Client: What surface does the binder cover on this target, a glutaredoxin family protein from the Asgard archaea?

Consultant: It covers an exposed strand, the acidic loops nearby and parts of the flanking helices. Every structure and binding outcome here is predicted, and none is measured.

Client: The binder is a nanobody, numbered sequentially along its chain, as is the target.

Target: MHENLDFVKEDGEKNPCDIQVYALSTCGFCKRGLDFLRNNKITFRYIYVDQLKPDQRMKIKRDLRDKFEERLGFPFVVIDGGDKVLVGFTENKWKVAFLEA

Starting binder: QVQLVESGGGLVQAGGSLRLSCAASRRSSSIARMAWFRQAPGKEREFVAKIKLYRGTTTYGDSVKGRFTISRDNAEYLVYLQMDSLKPEDTAVYYCAAWRARLVGSDNEGPDYWGQGTQVTVSS

Co-folded model of the target and the binder:
Amino acid sequence: MHENLDFVKEDGEKNPCDIQVYALSTCGFCKRGLDFLRNNKITFRYIYVDQLKPDQRMKIKRDLRDKFEERLGFPFVVIDGGDKVLVGFTENKWKVAFLEA
Amino acid sequence: QVQLVESGGGLVQAGGSLRLSCAASRRSSSIARMAWFRQAPGKEREFVAKIKLYRGTTTYGDSVKGRFTISRDNAEYLVYLQMDSLKPEDTAVYYCAAWRARLVGSDNEGPDYWGQGTQVTVSS
């Protein structure tokens, strides 16, 4: 999703699924989510939506809201190209999604 | 609105084969999974096969495992059901179904969209 954006790829030892993280650079839960993936050595891609130009940021927020019909919250995680989503960082849900699959 | 259009149903002798097709409309860009269900007269609707469109991961109902194959053509937004070694018990209306993306941790709900169905009749 949004494959033409400058997502930052971080390679880990595990690649359980395709993981795209939409984050805010000033968000504590976003930092915790990214650190969870790093500490568990999981491959993922991320982008700081708040660091994009305003029109691009608004388009991304609209695209996510419309496609998934979910209230936006960050970090917003798109799994396997949109098969599943995670909204917000909850350690237990992230363990189930990425460590127990 | 997403519309699902089935084709390929018909009459076939036991031991024969049929291939069903399901096309999703262009508005299907939000579709994450597609599946086939079937319903015989007087019976509840039964899961047949499911495919996740991103990676092509498949799941089958026990009664069709080894005989039916679900596949996809993502370039055409098409999903197929190849039915081999058909039995009279496979006689049913076959429905294409589709799901939007799911929130992790929510209960698994039924499909968001259904096709109108196509009749498959297997004669002995």

Each trial is compared with the parent, the best design so far. Does A101N improve binding, or is it a liability?

Consultant: It's a predicted liability. The binder's Ala101, in CDR3, rests against the target's Phe68, and with asparagine no reliable pose emerges. A larger, polar group probably fits poorly beside that ring.

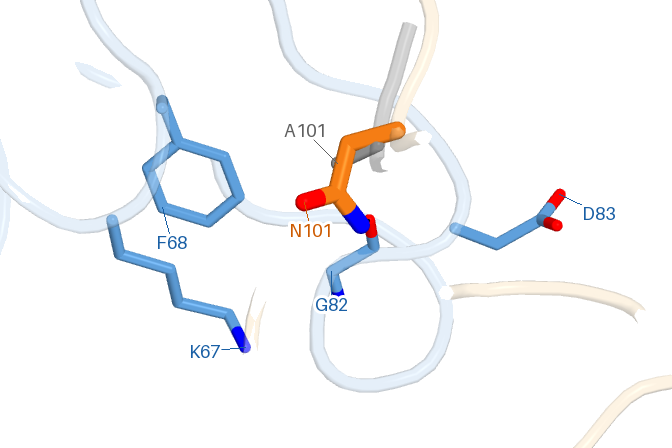
A101N near the target's Phe68 and Asp83, with the old side chain gray, the new one orange and target residues blue. In every panel, a dashed line is a polar contact in that particular model; the discussion ignores those that don't recur across predictions.

Client: Would you keep or drop a variant with Y54L, R100K and L103I?

Consultant: Drop it; predicted binding suffers badly. In the parent, CDR2's Tyr54 hydrogen-bonds to the target's Asp18 and lies against Asp80 and Gly81. In CDR3, Arg100 forms a salt bridge with the target's Glu69, and Leu103 touches its Glu70 and Val85. The variant has no convincing placement, and any of the swaps could be responsible.

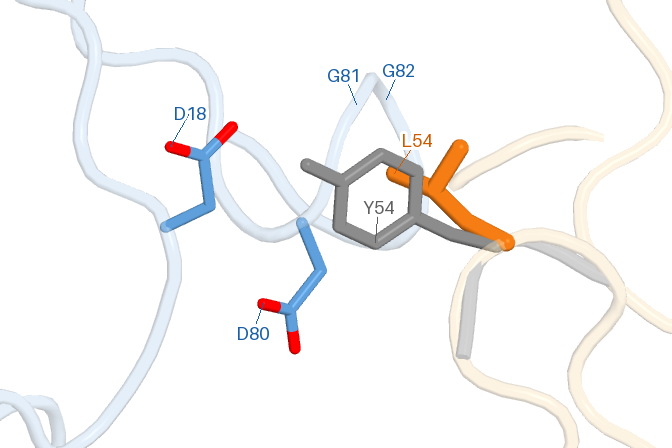
Y54L laid onto the parent's pose, near the target's Asp18, Asp80 and Gly81.

Client: Which way does S30T shift affinity?

Consultant: Neither way; predicted affinity is about unchanged. Ser30 in CDR1 only grazes the target's Lys67, whereas threonine hydrogen-bonds to its backbone and nestles against it and Phe68. The binder's Ser29 loses its own bond to Lys67, perhaps cancelling the gain. The parent stays.

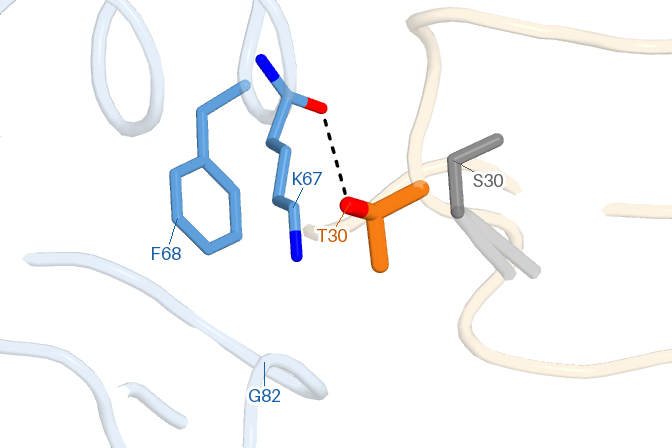
S30T beside the target's Lys67 and Phe68.

Client: With R33W, Y54W and A101G, does binding drop?

Consultant: Yes, it's predicted to drop. CDR1's Arg33 pairs with the target's Asp83, though it also sits near the like-charged Lys84. Tryptophan cannot form that salt bridge, and the other swaps remove Tyr54's hydroxyl and Ala101's methyl. With the pose uncertain, I can't apportion the blame.

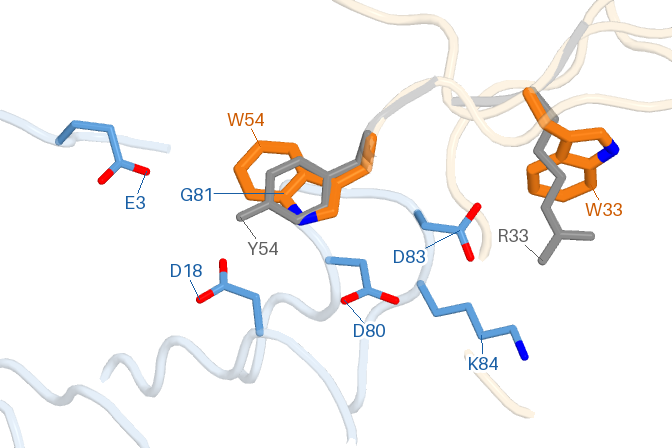
Y54W and R33W laid onto the parent's pose, near the target's Asp18, Asp80, Asp83 and Lys84.

Client: Is combining S29Q, Y54F and R100D likely to be harmful?

Consultant: Yes, likely very harmful, and no dependable pose remains. Ser29 bonded to the target's Lys67 through the backbone, which glutamine might still do. But phenylalanine lacks the hydroxyl for the target's Asp18, and aspartate at 100 would face Glu69 with a like charge. Either may contribute.

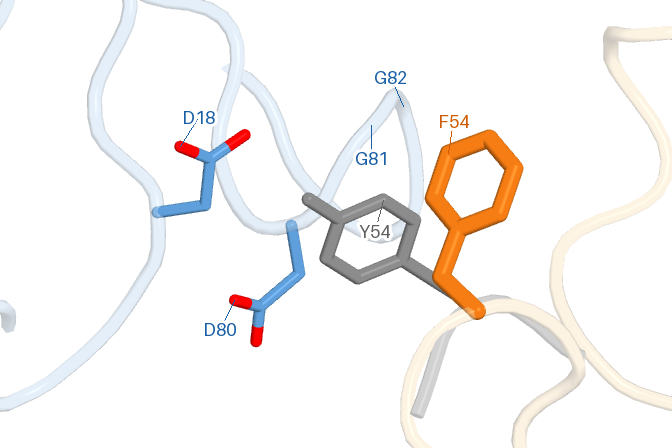
Y54F laid onto the parent's pose, near the target's Asp18 and Asp80.

Client: Is W99Y predicted to strengthen or weaken binding?

Consultant: To strengthen it, so this becomes the parent. Neither aromatic residue at this CDR3 position makes lasting contact with the target, so contacts don't explain the gain. Tyrosine may support the loop's shape better.

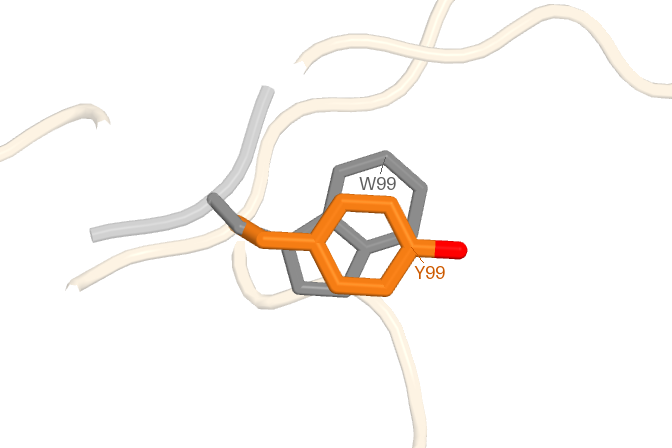
W99Y, with no target residue close enough to draw.

Client: On this parent, does S30T help, or is it a liability?

Consultant: It improves predicted binding and is carried forward. Where serine skimmed the target's Lys67, threonine makes a backbone-to-backbone hydrogen bond and presses against Lys67 and Phe68, plausibly helped by its extra methyl. Ser29 again loses its bond. These contacts resemble those of the earlier, neutral trial, so the swap's value seems to depend on its background.

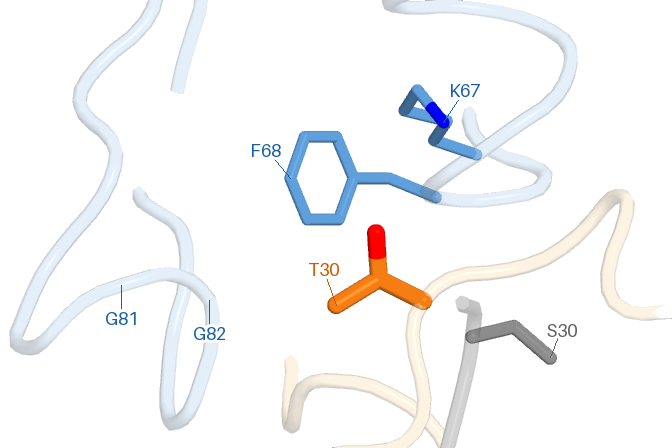
S30T near the target's Lys67, Phe68 and Gly82.

Client: Would you keep or drop S106D?

Consultant: Drop it; computed binding suffers. This CDR3 position has no steady hold on the target with either residue, leaving the cause unclear. Added negative charge may be unwelcome near an acidic surface.

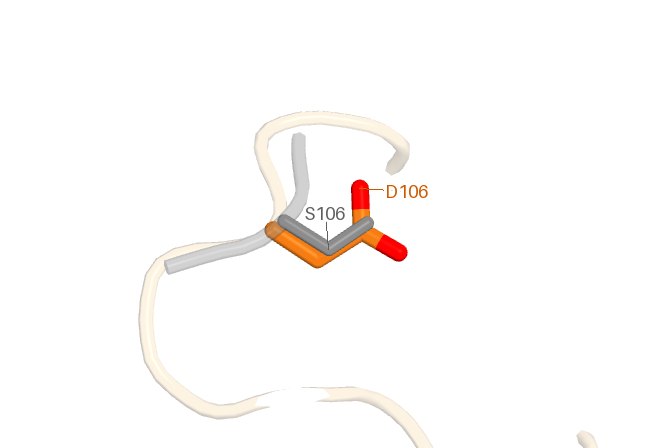
S106D, with no target residue in drawing range.

Client: Where does affinity go with S28H, Y54N and R55H?

Consultant: Sharply downward, by prediction. CDR1's position 28 stays clear of the target. Asn54 bonds to the backbone of the target's Asp80 but gives up tyrosine's ring packing and bond to Asp18. Neighbouring Arg55 had a salt bridge with Asp80, which histidine hardly reaches. A weaker grip on those aspartates probably outweighs the new contacts from the binder's Thr30 and Lys52.

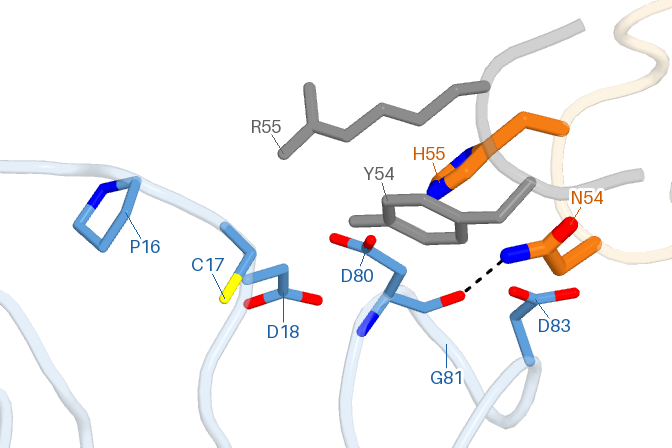
Y54N and R55H near the target's Asp18 and Asp80.

Client: Does binding drop with S29F, A32S and Y54R?

Consultant: Yes, steeply in the prediction. In this parent, Ser29 hydrogen-bonds to the target's Glu69, CDR1's Ala32 touches Asp83, and Tyr54 lies over Asp18, Asp80 and Gly81. The variant finds no trustworthy pose. Arginine might seem suited to those aspartates, but its effect can't be separated from the other swaps.

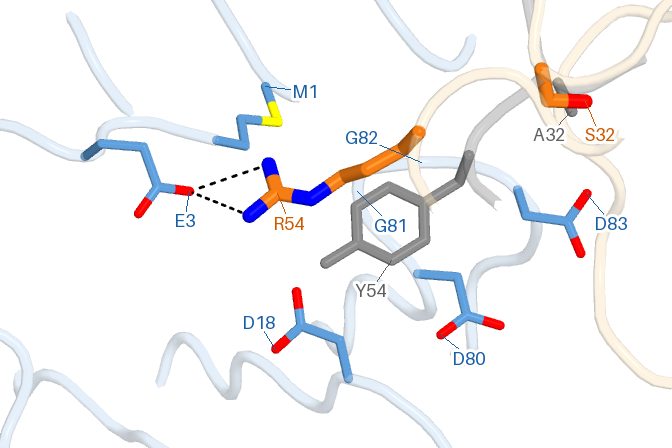
Y54R and A32S near the target's Asp18, Asp80 and Asp83.

Client: Is I31V likely to be harmful?

Consultant: No, likely neutral, so the parent stays. Neither residue at this CDR1 position engages the target. Nearby contacts shuffle with no net effect: the binder's Arg27 gains a salt bridge to the target's Glu69, for instance, while Tyr54 stops packing against Asp18.

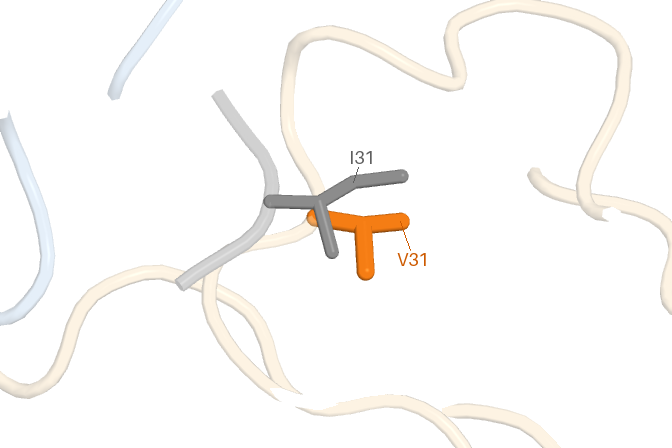
I31V, with no target residue near enough to show.

Client: Should E109D strengthen or weaken binding?

Consultant: It's predicted to weaken it. The swap shortens a CDR3 side chain and keeps its charge. Neither version holds on to the target, so the contacts offer no explanation.

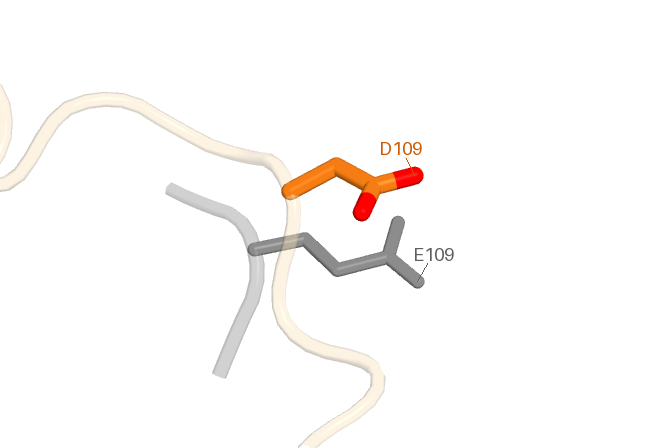
E109D, with no target residue within drawing distance.

Client: Is V104P an improvement or a liability?

Consultant: A severe predicted liability. CDR3's Val104 sits among the target's Lys84, Leu86, Lys93 and Ala97, and pairs backbone to backbone with Val85. Proline has no amide hydrogen to donate and constrains the chain, so it probably disrupts that strand pairing. No credible pose is left.

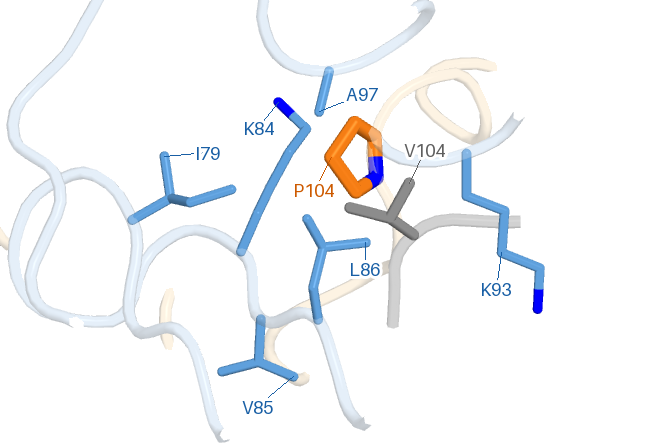
V104P near the target's Lys84, Val85, Leu86, Lys93 and Ala97.

Client: Would you keep or drop S28A, A32M and E109D together?

Consultant: Keep them; predicted binding improves, making this the parent. Ala32 reached only the target's Asp83, while methionine also spans Lys67, Phe68 and Gly82. The binder's Arg27 gains bonds to Glu69 and the Asp66 backbone, and Ser29 regains Lys67, though Arg55 stops packing against Asp80. Positions 28 and 109 stay off the target, and E109D alone was unfavorable. Methionine filling spare room is therefore a plausible cause, but this trial doesn't isolate it.

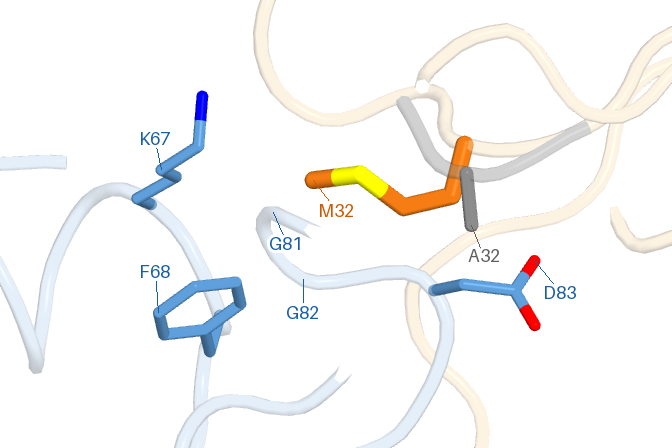
A32M among the target's Lys67, Phe68, Gly82 and Asp83.

Client: Which way do T30P, M32S and R102I move affinity?

Consultant: Far downward, as modelled. Pro30 still touches the target's Lys67, and CDR3's Ile102 keeps arginine's backbone bonds to Asp83 and Val85. Ser32, however, reaches only Asp83, the binder's Arg27 loses both its bonds, and Ser29 switches from Lys67 to Glu69. A loosened CDR1 may be the cause, though losing arginine's charge could also matter.

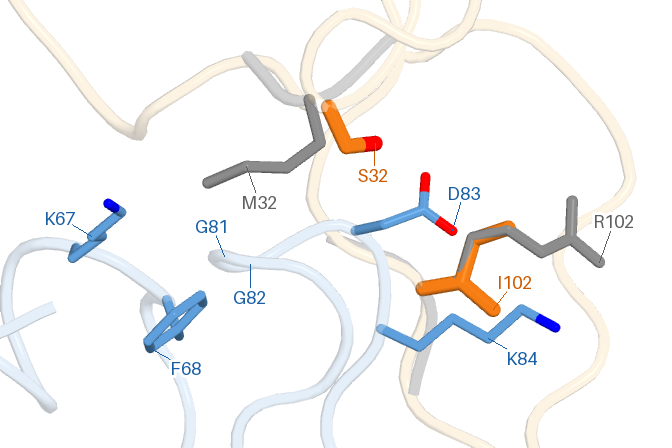
M32S and R102I near the target's Phe68, Asp83 and Lys84.

Client: Does binding drop with M32L alone?

Consultant: Yes, the predicted drop is large, and the binder no longer settles convincingly on the target. Leucine is similarly hydrophobic but branched, so it probably can't follow methionine's slender path between the target's Lys67, Phe68, Gly82 and Asp83.

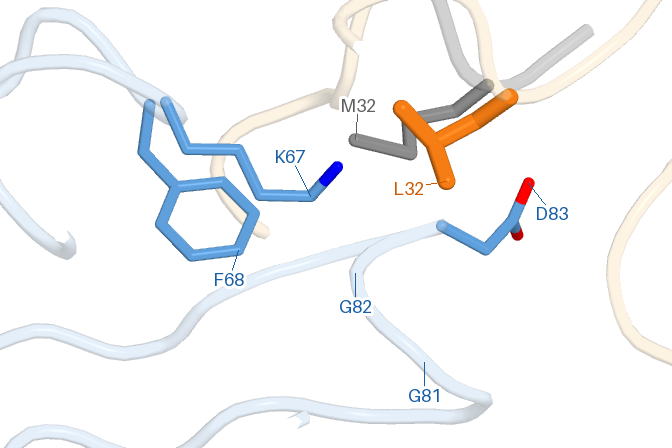
M32L near the target's Lys67, Phe68, Gly82 and Asp83.

Client: Are R27A, T30R and M32I together likely to be harmful?

Consultant: Yes, likely very harmful. Ala27 gives up arginine's bonds to the target's Asp66 and Glu69. Arg30 takes over the Glu69 salt bridge but leaves Lys67, and Ile32 keeps Gly82 and Asp83 while losing Lys67 and Phe68. CDR2 gains polar contacts, including a salt bridge from Arg55 to the target's Asp18, but these apparently don't compensate.

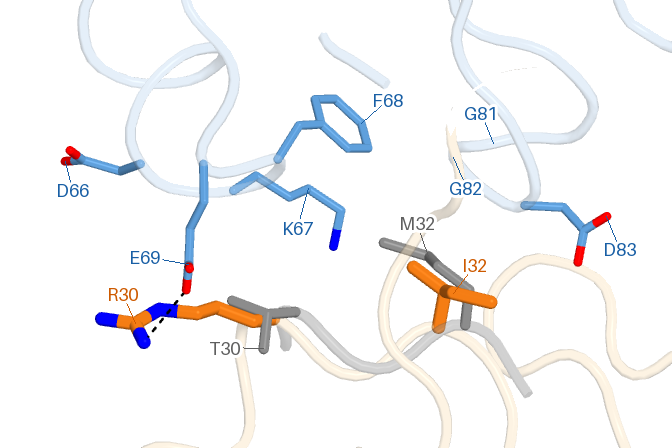
M32I and T30R near the target's Lys67, Phe68, Glu69 and Asp83.

Client: Which design comes out best overall?

Consultant: The one carrying S28A, S30T, A32M, W99Y and E109D. It has a confidently modelled interface and is predicted to bind far better than the start.

Final binder: QVQLVESGGGLVQAGGSLRLSCAASRRASTIMRMAWFRQAPGKEREFVAKIKLYRGTTTYGDSVKGRFTISRDNAEYLVYLQMDSLKPEDTAVYYCAAYRARLVGSDNDGPDYWGQGTQVTVSS

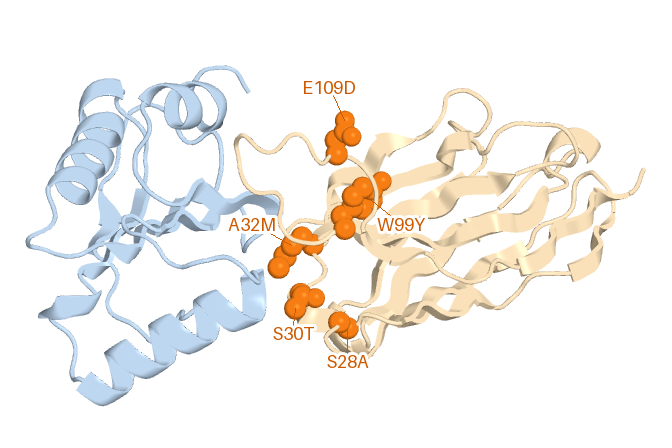
The final complex, with the target pale blue, the binder pale orange and side chains that differ from the start as orange spheres.

Client: So what does this target want from a binder?

Consultant: The predictions favor a CDR3 that pairs with the target's Asp83 to Val85 strand through the backbones of positions 102 and 104, with hydrophobic Leu103 and Val104 alongside and a small Ala101 against Phe68. In CDR1, they favor threonine at 30 and a long, unbranched methionine at 32, by the target's Lys67 and Phe68. Tyrosine at 99 seems to help indirectly.

Positive side chains meet the target's acids: Arg27 and Arg100 at Glu69, and Arg33 and Lys52 at Asp83. Tyr54 offers a ring and hydroxyl by Asp18. Every variant replacing it fares worse, although each carries other swaps too.

The predictions argue against proline at 104, asparagine at 101, aspartate at 106, and trading Met32 for a branched side chain.